Side-chain replacements at the interface of a nanobody with SdhE

An arginine projecting from a loop of the target, the FAD assembly factor SdhE from Pseudomonadota, met two aspartates and two tyrosines of the starting nanobody. Beside it lay a helical surface of hydrophobic side chains interspersed with polar ones. Every structure and binding outcome described here was computed, and none was measured.

Target sequence: MYSEEDIRRLTWQSRRGMWELDLLFVPFMENHFRDQSVEDQDRFVKLLDCEDQELFLWFMQREKPADPDMERAVTVVLDCVRASKV

Starting nanobody sequence: EVQLVESGGGVVQPGGSLRLSCAASGFTLRRYILYWYRQAAGIERELIASILPSGTTFYVDSVKGRFTISRDNSENTMYLQMNSLRAEDTGLYYCTADPIERILSPVPLEDYWGQGTLVTVSS

The two are predicted to dock like this:
Amino acid sequence: MYSEEDIRRLTWQSRRGMWELDLLFVPFMENHFRDQSVEDQDRFVKLLDCEDQELFLWFMQREKPADPDMERAVTVVLDCVRASKV
Amino acid sequence: EVQLVESGGGVVQPGGSLRLSCAASGFTLRRYILYWYRQAAGIERELIASILPSGTTFYVDSVKGRFTISRDNSENTMYLQMNSLRAEDTGLYYCTADPIERILSPVPLEDYWGQGTLVTVSS
Repeated sequence: MYSEEDIRRLTWQSRRGMWELDLLFVPFMENHFRDQSVEDQDRFVKLLDCEDQELFLWFMQREKPADPDMERAVTVVLDCVRASKV
Repeated sequence: EVQLVESGGGVVQPGGSLRLSCAASGFTLRRYILYWYRQAAGIERELIASILPSGTTFYVDSVKGRFTISRDNSENTMYLQMNSLRAEDTGLYYCTADPIERILSPVPLEDYWGQGTLVTVSS
């Protein structure tokens, strides 16, 4: 269960100091995180603990996560953000 | 036409240095993520270094502290400075580039690869 205070903290954490990842994480936190199942929310929180290099390579699809939970989390973020073309 | 051309490879003794270049034509590198890969005989191509438009660099552990990736947007060229070379660094070195927009693309775009430049580290 994620409170609004938790979401503010996670939104801050999702800003990695590199704008390339912010293109994904900022809109995901703003527009999609609240709508995810608790399981997918938990996966994303765990994803945020990974190193920036791993995250970058996974999201550029240059490497695939070995952990199925991280693979799922990456897929969810990509699907949500890529689908939000209006 | 879009091209990436690697150069600067050669034969060098262990402990030596080389500087590789990756020159781009047909597009400007400024908004691209740039990568160096290497391929030893009988092994799949492996990523060794990357540099992002933000200036952020990443290295695999086996080259960290020995190799430095850099870019010069005014010359439309990326570089790899290789120091303290070892026999296991021998291989064919490739550069490639992704537009940052690829991260948002619903369909993966084709990669641009150069032809490679050979580095041989031997006594």

Numbering is sequential along each chain and follows no antibody scheme. Residues belong to the binder unless assigned to the target.

1. Ile103→Leu altered a CDR3 residue that touched target Leu24, Phe59 and Met60 and made a backbone hydrogen bond to target Arg82. Once it was made, the binder was predicted to grip more tightly than the starting design, and this became the running best. Leucine kept those contacts and added target Glu20, suggesting that branching farther from the backbone fitted better.

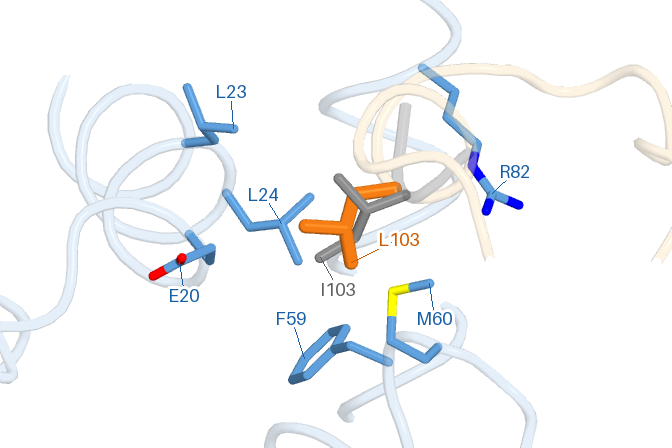
Ile103→Leu, with the old side chain gray, the new one orange, and target residues including Glu20, Leu24, Phe59 and Met60 blue. The close-ups each come from a single predicted structure, whose polar contacts are dashed; a bond that most other predictions lack is treated as absent in the text.

2. Pro53→Gly and Phe58→Met changed CDR2, where the proline lay against target Trp19 and Glu20, and the phenylalanine against target Met18, Asp52, Gln53 and Phe56. Per the model, the pair probably lowered affinity. Glycine made only a backbone hydrogen bond to target Glu20, and methionine lost target Asp52. Reduced packing at either position could have been responsible.

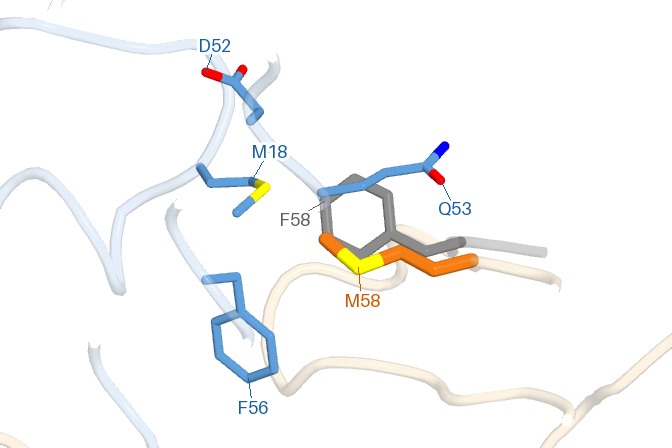
Phe58→Met beside target Met18, Asp52, Gln53 and Phe56.

3. Phe58→Leu alone removed the ring from the same four target residues. This binder was predicted to stick worse than the running best. Leucine reached only target Gln53 and Phe56, so a broad, flat ring probably spanned the patch better.

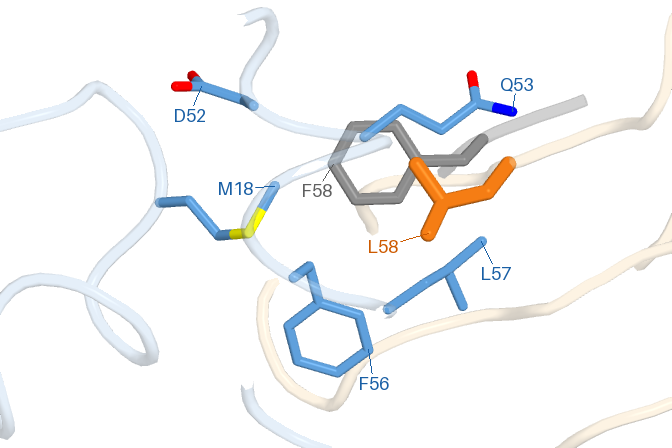
Phe58→Leu beside target Met18, Asp52, Gln53 and Phe56.

4. Ser54→Asp replaced a serine that touched target Trp19 and hydrogen-bonded to target Glu20, while Phe58→Tyr added a hydroxyl to the ring on that four-residue patch. The modelled association seemed to deteriorate. Asp54 had no stable contact, Tyr58 kept only target Met18 and Gln53, and Pro53 lost its packing. Repulsion between Asp54 and target Glu20 was plausible, though neither replacement was isolated.

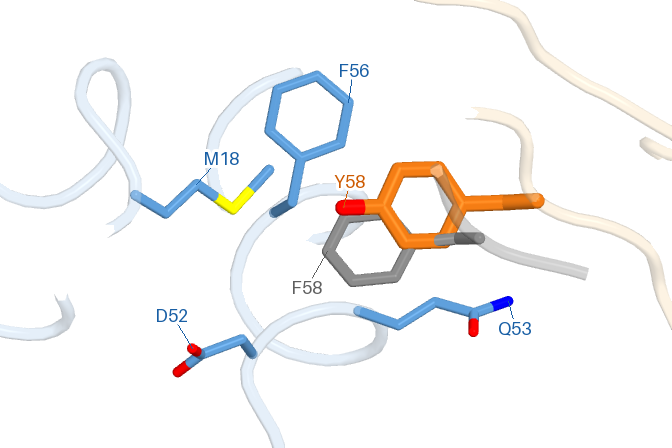
Phe58→Tyr beside target Met18, Asp52, Gln53 and Phe56.

5. Tyr35→Val shortened a CDR1 side chain resting on target Phe56 and Arg62. The design was computed to be a far weaker binder and could not be placed reliably on the target. Valine was presumably too short to support the arginine as the ring had.

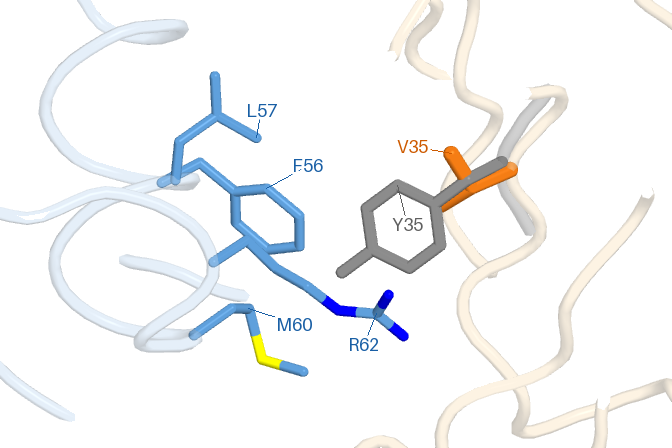
Tyr35→Val with target Phe56, Leu57, Met60 and Arg62.

6. Arg102→Lys and Leu104→Ile came together in CDR3. The arginine contacted target Met60 and Arg82, whereas the leucine only grazed target Leu23, Leu24, Val81, Arg82 and Lys85. Versus the running best, this design was predicted to be the stronger binder, and both replacements were carried forward. Lys102 added a hydrogen bond to the backbone of target Met60, despite approaching the like-charged target Arg62. Ile104 settled against target Leu23, Val81 and Lys85, and Ile100 gained target Leu23. Either the bond or the firmer packing may have helped.

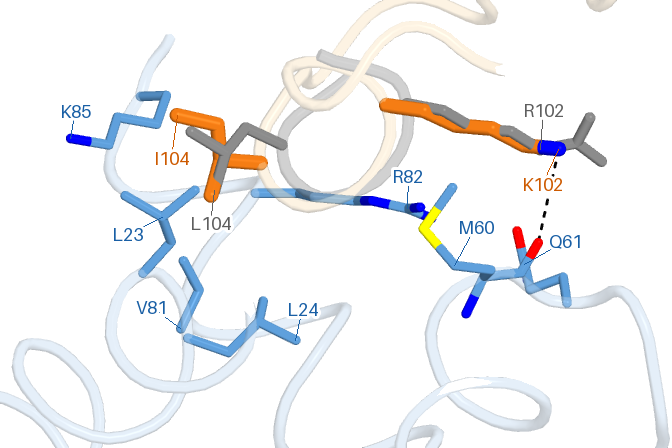
Arg102→Lys and Leu104→Ile with target Leu23, Met60, Val81 and Lys85.

7. Phe58→Leu was made in this new background, where the ring still covered target Met18, Asp52, Gln53 and Phe56. The binder was expected to grip more loosely than the running best. Leucine gained target Leu57 but again lost target Met18 and Asp52, consistent with a preference for phenylalanine.

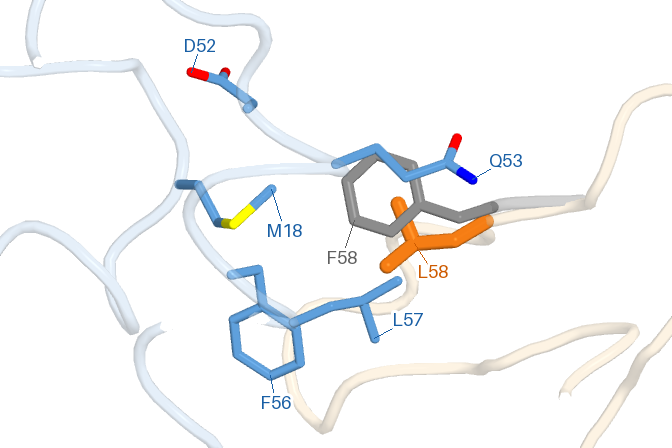
Phe58→Leu with target Met18, Asp52, Gln53, Phe56 and Leu57.

8. Asp98→Glu lengthened a CDR3 residue that touched target Met60 and formed a salt bridge with target Arg62. Per the model, affinity probably fell sharply. Both contacts survived, but Lys102 lost its hydrogen bond to target Met60, and Ile100 and Ile104 each lost some packing. Accommodating the extra methylene may have displaced the loop.

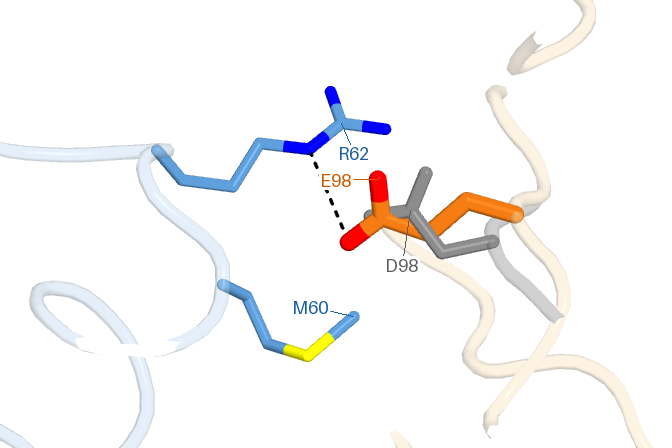
Asp98→Glu with target Met60 and Arg62.

9. Leu103→Arg and Pro106→Arg altered CDR3, where the leucine nestled among target Glu20, Leu24, Phe59 and Met60, and the proline met target Lys85 and Val86. This binder was predicted to stick far worse than the running best. No dependable bound arrangement emerged. One arginine may have brought charge into a largely hydrophobic site, and the other may have repelled target Lys85.

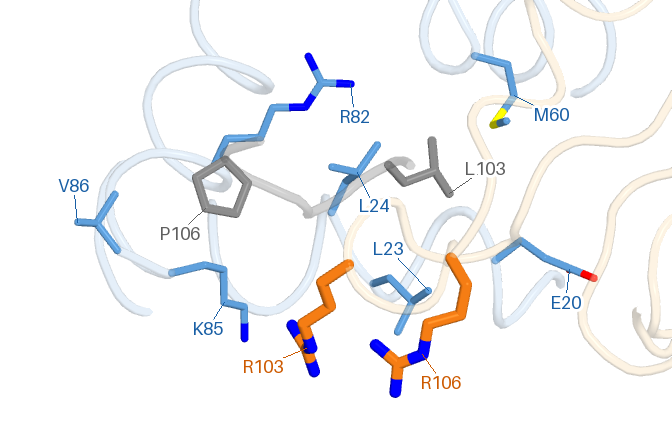
Leu103→Arg and Pro106→Arg laid onto the earlier design's pose, with target Glu20, Leu24, Met60, Lys85 and Val86.

10. Ile33→Tyr changed a CDR1 contact with target Phe56 and Met60, and Pro106→Gln a contact with target Lys85 and Val86. The modelled association seemed to hold, and the running best was retained. Tyr33 hydrogen-bonded to target Glu20, and Gln106 to the backbone of target Arg82. Lost packing, including that of Pro53, perhaps offset these gains.

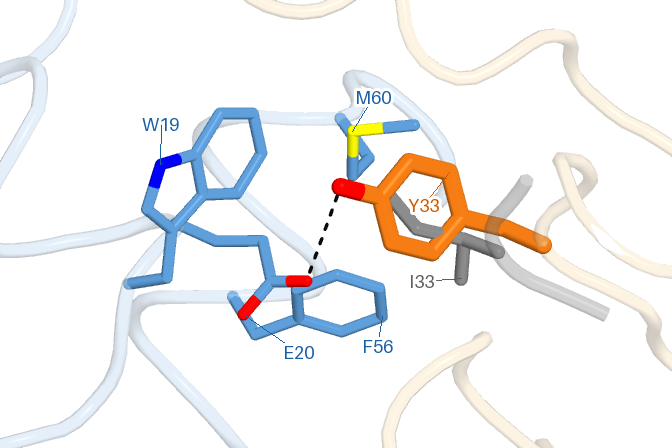
Ile33→Tyr with target Trp19, Glu20, Phe56 and Met60.

11. Ser50→Trp enlarged a CDR2 residue that brushed target Phe56, while Asp98→Pro removed a salt-bridge partner of target Arg62. The design was computed to be a much weaker binder, and its position on the target was uncertain. Crowding by tryptophan, loss of the charge or a distorted loop could each have contributed.

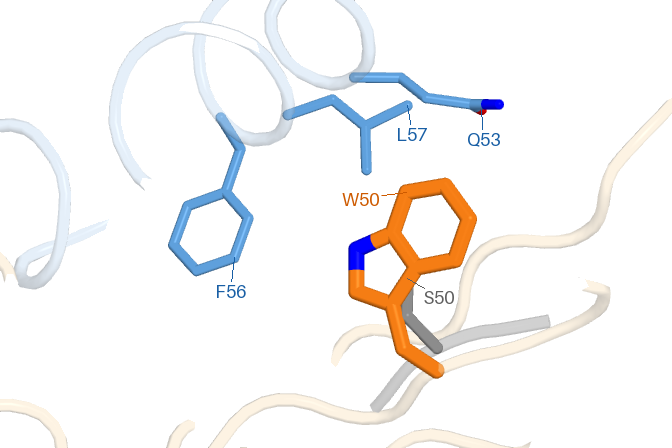
Ser50→Trp with target Gln53, Phe56 and Leu57.

12. Lys102→Trp and Ser105→Asp replaced a lysine hydrogen-bonded to target Met60 and Arg82 and a serine that scarcely reached the latter. Versus the running best, this design was predicted to be by far the weaker binder. Tryptophan lay against target Met60, Gln61 and Arg82 but lost the bond to the methionine's backbone, and aspartate only skimmed target Lys85. Thr96 also lost a hydrogen bond to target Arg62, suggesting a wider disturbance of CDR3.

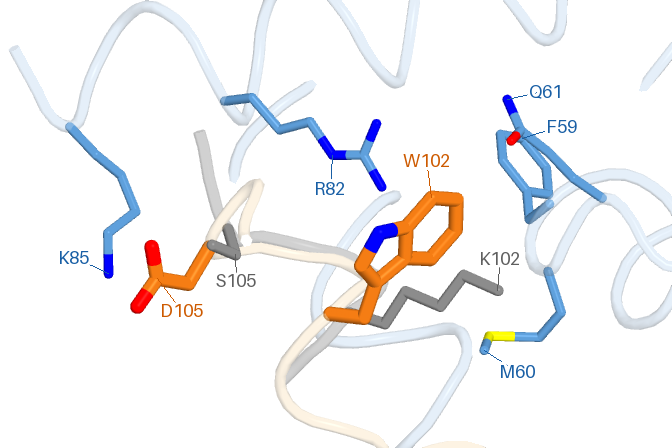
Lys102→Trp and Ser105→Asp with target Met60, Gln61, Arg82 and Lys85.

13. Leu52→Arg and Tyr59→His changed CDR2, where the leucine touched target Glu20 and Phe56 and the tyrosine just reached target Gln53. The binder was expected to grip more loosely than the running best. Arg52 gained a salt bridge with target Glu20, but His59 had no lasting contact and framework Tyr37 lost its hydrogen bond to target Arg62. The new ion pair apparently did not repay the losses.

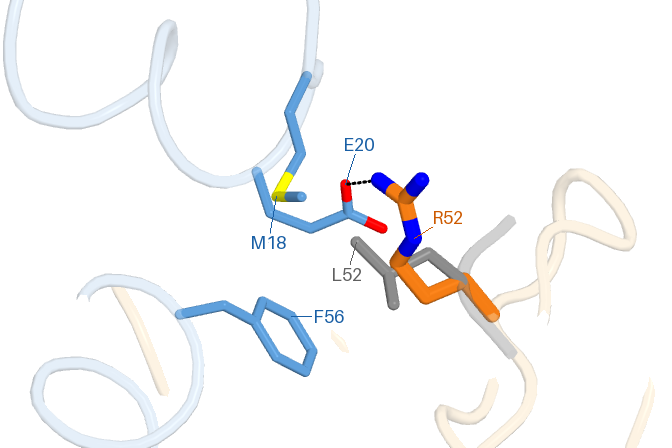
Leu52→Arg with target Met18, Glu20 and Phe56.

14. Ile33→Val trimmed the side chain on target Phe56 and Met60, and Thr57→Ile altered a CDR2 residue without a persistent target contact. Per the model, the pair probably boosted affinity, and both were carried forward. Valine kept both partners, and Ile57 gained none. Ile100 shifted from target Leu23 to target Phe56, which Tyr35 no longer touched. These contacts did not clearly explain the gain.

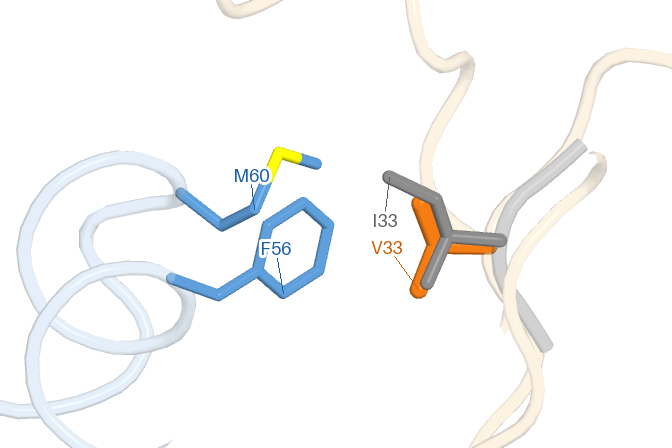
Ile33→Val with target Phe56 and Met60.

15. Asp98→Pro and Ile100→Leu replaced the aspartate paired with target Arg62 and an isoleucine lying on target Trp19, Glu20 and Phe56. This binder was predicted to stick far worse than the running best. Leucine kept those contacts and added target Leu23, but target Arg62 lost the salt bridge and its hydrogen bonds with Tyr37 and Thr96. Disruption of that network seemed the likelier cause, although the replacements were not separated.

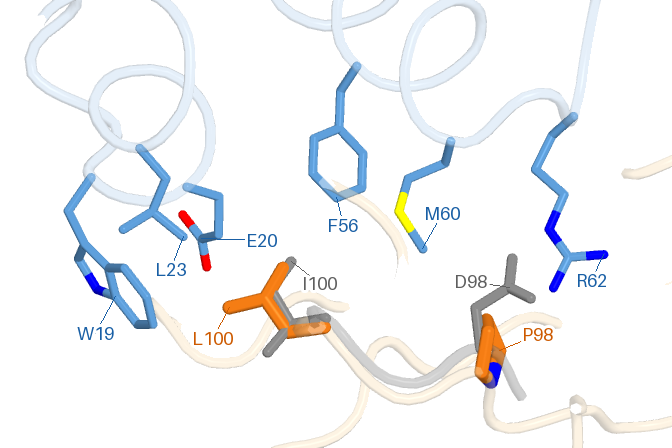
Asp98→Pro and Ile100→Leu with target Trp19, Glu20, Phe56, Met60 and Arg62.

16. Pro53→Ile exchanged the proline against target Trp19 and Glu20. The modelled association seemed to deteriorate greatly. Isoleucine still touched the tryptophan but traded packing on the glutamate for a backbone hydrogen bond, and CDR3 contacts shifted. Proline's compact, rigid ring may have held CDR2 in a complementary shape.

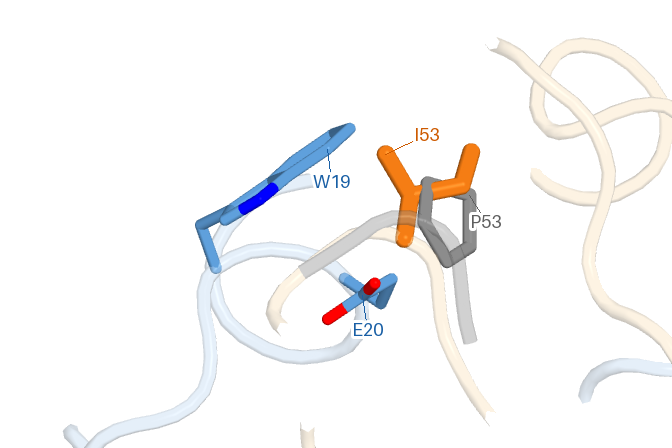
Pro53→Ile with target Trp19 and Glu20.

17. Thr56→Val altered a CDR2 residue in glancing contact with target Met18. The design was computed to be about equally effective, leaving the running best unchanged. Valine made the same marginal contact, suggesting that the hydroxyl had contributed little.

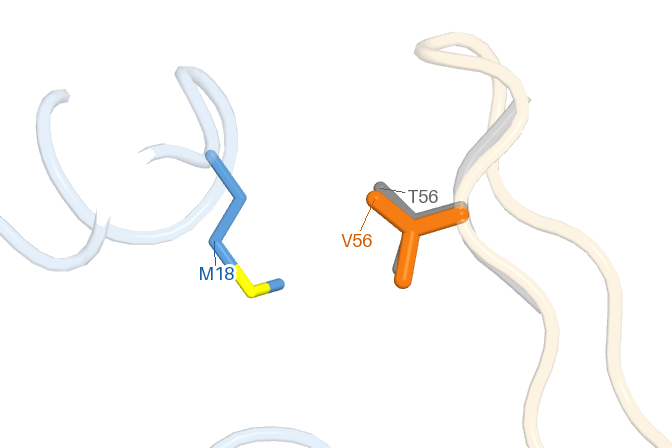
Thr56→Val with target Met18.

The best design overall was design 14, which carried Ile33→Val, Thr57→Ile, Arg102→Lys, Ile103→Leu and Leu104→Ile. It was predicted to bind far better than the start, with a confidently modelled interface.

Final sequence: EVQLVESGGGVVQPGGSLRLSCAASGFTLRRYVLYWYRQAAGIERELIASILPSGTIFYVDSVKGRFTISRDNSENTMYLQMNSLRAEDTGLYYCTADPIEKLISPVPLEDYWGQGTLVTVSS

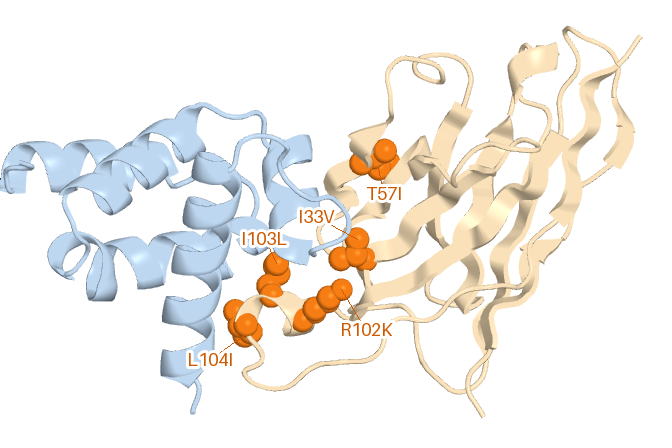
The final complex, with the target pale blue, the binder pale orange, and side chains differing from the start as orange spheres.

The predictions favored a binder that surrounded target Arg62 with the carboxylates of Asp98 and Asp111, hydrogen bonds from Tyr37 and Thr96, and the ring of Tyr35. They also favored closely fitted hydrophobic side chains: Phe58 across target Asp52, Gln53 and Phe56, Leu103 against target Leu24, Phe59 and Met60, and Pro53 on target Trp19 and Glu20, beside the hydrogen-bonding Ser54. Val33, Ile57, Lys102 and Ile104 were favored as members of pairs, so their individual contributions remained unresolved.

The models argued against lengthening Asp98, removing the ring at 35 or 58, or replacing Pro53. Less directly, paired replacements cautioned against new charges at 52, 54, 103, 105 and 106, tryptophan at 50 or 102, and proline at 98. Peripheral position 56 tolerated valine, while within the interface the predicted gains came from small adjustments of shape that preserved each side chain's chemistry.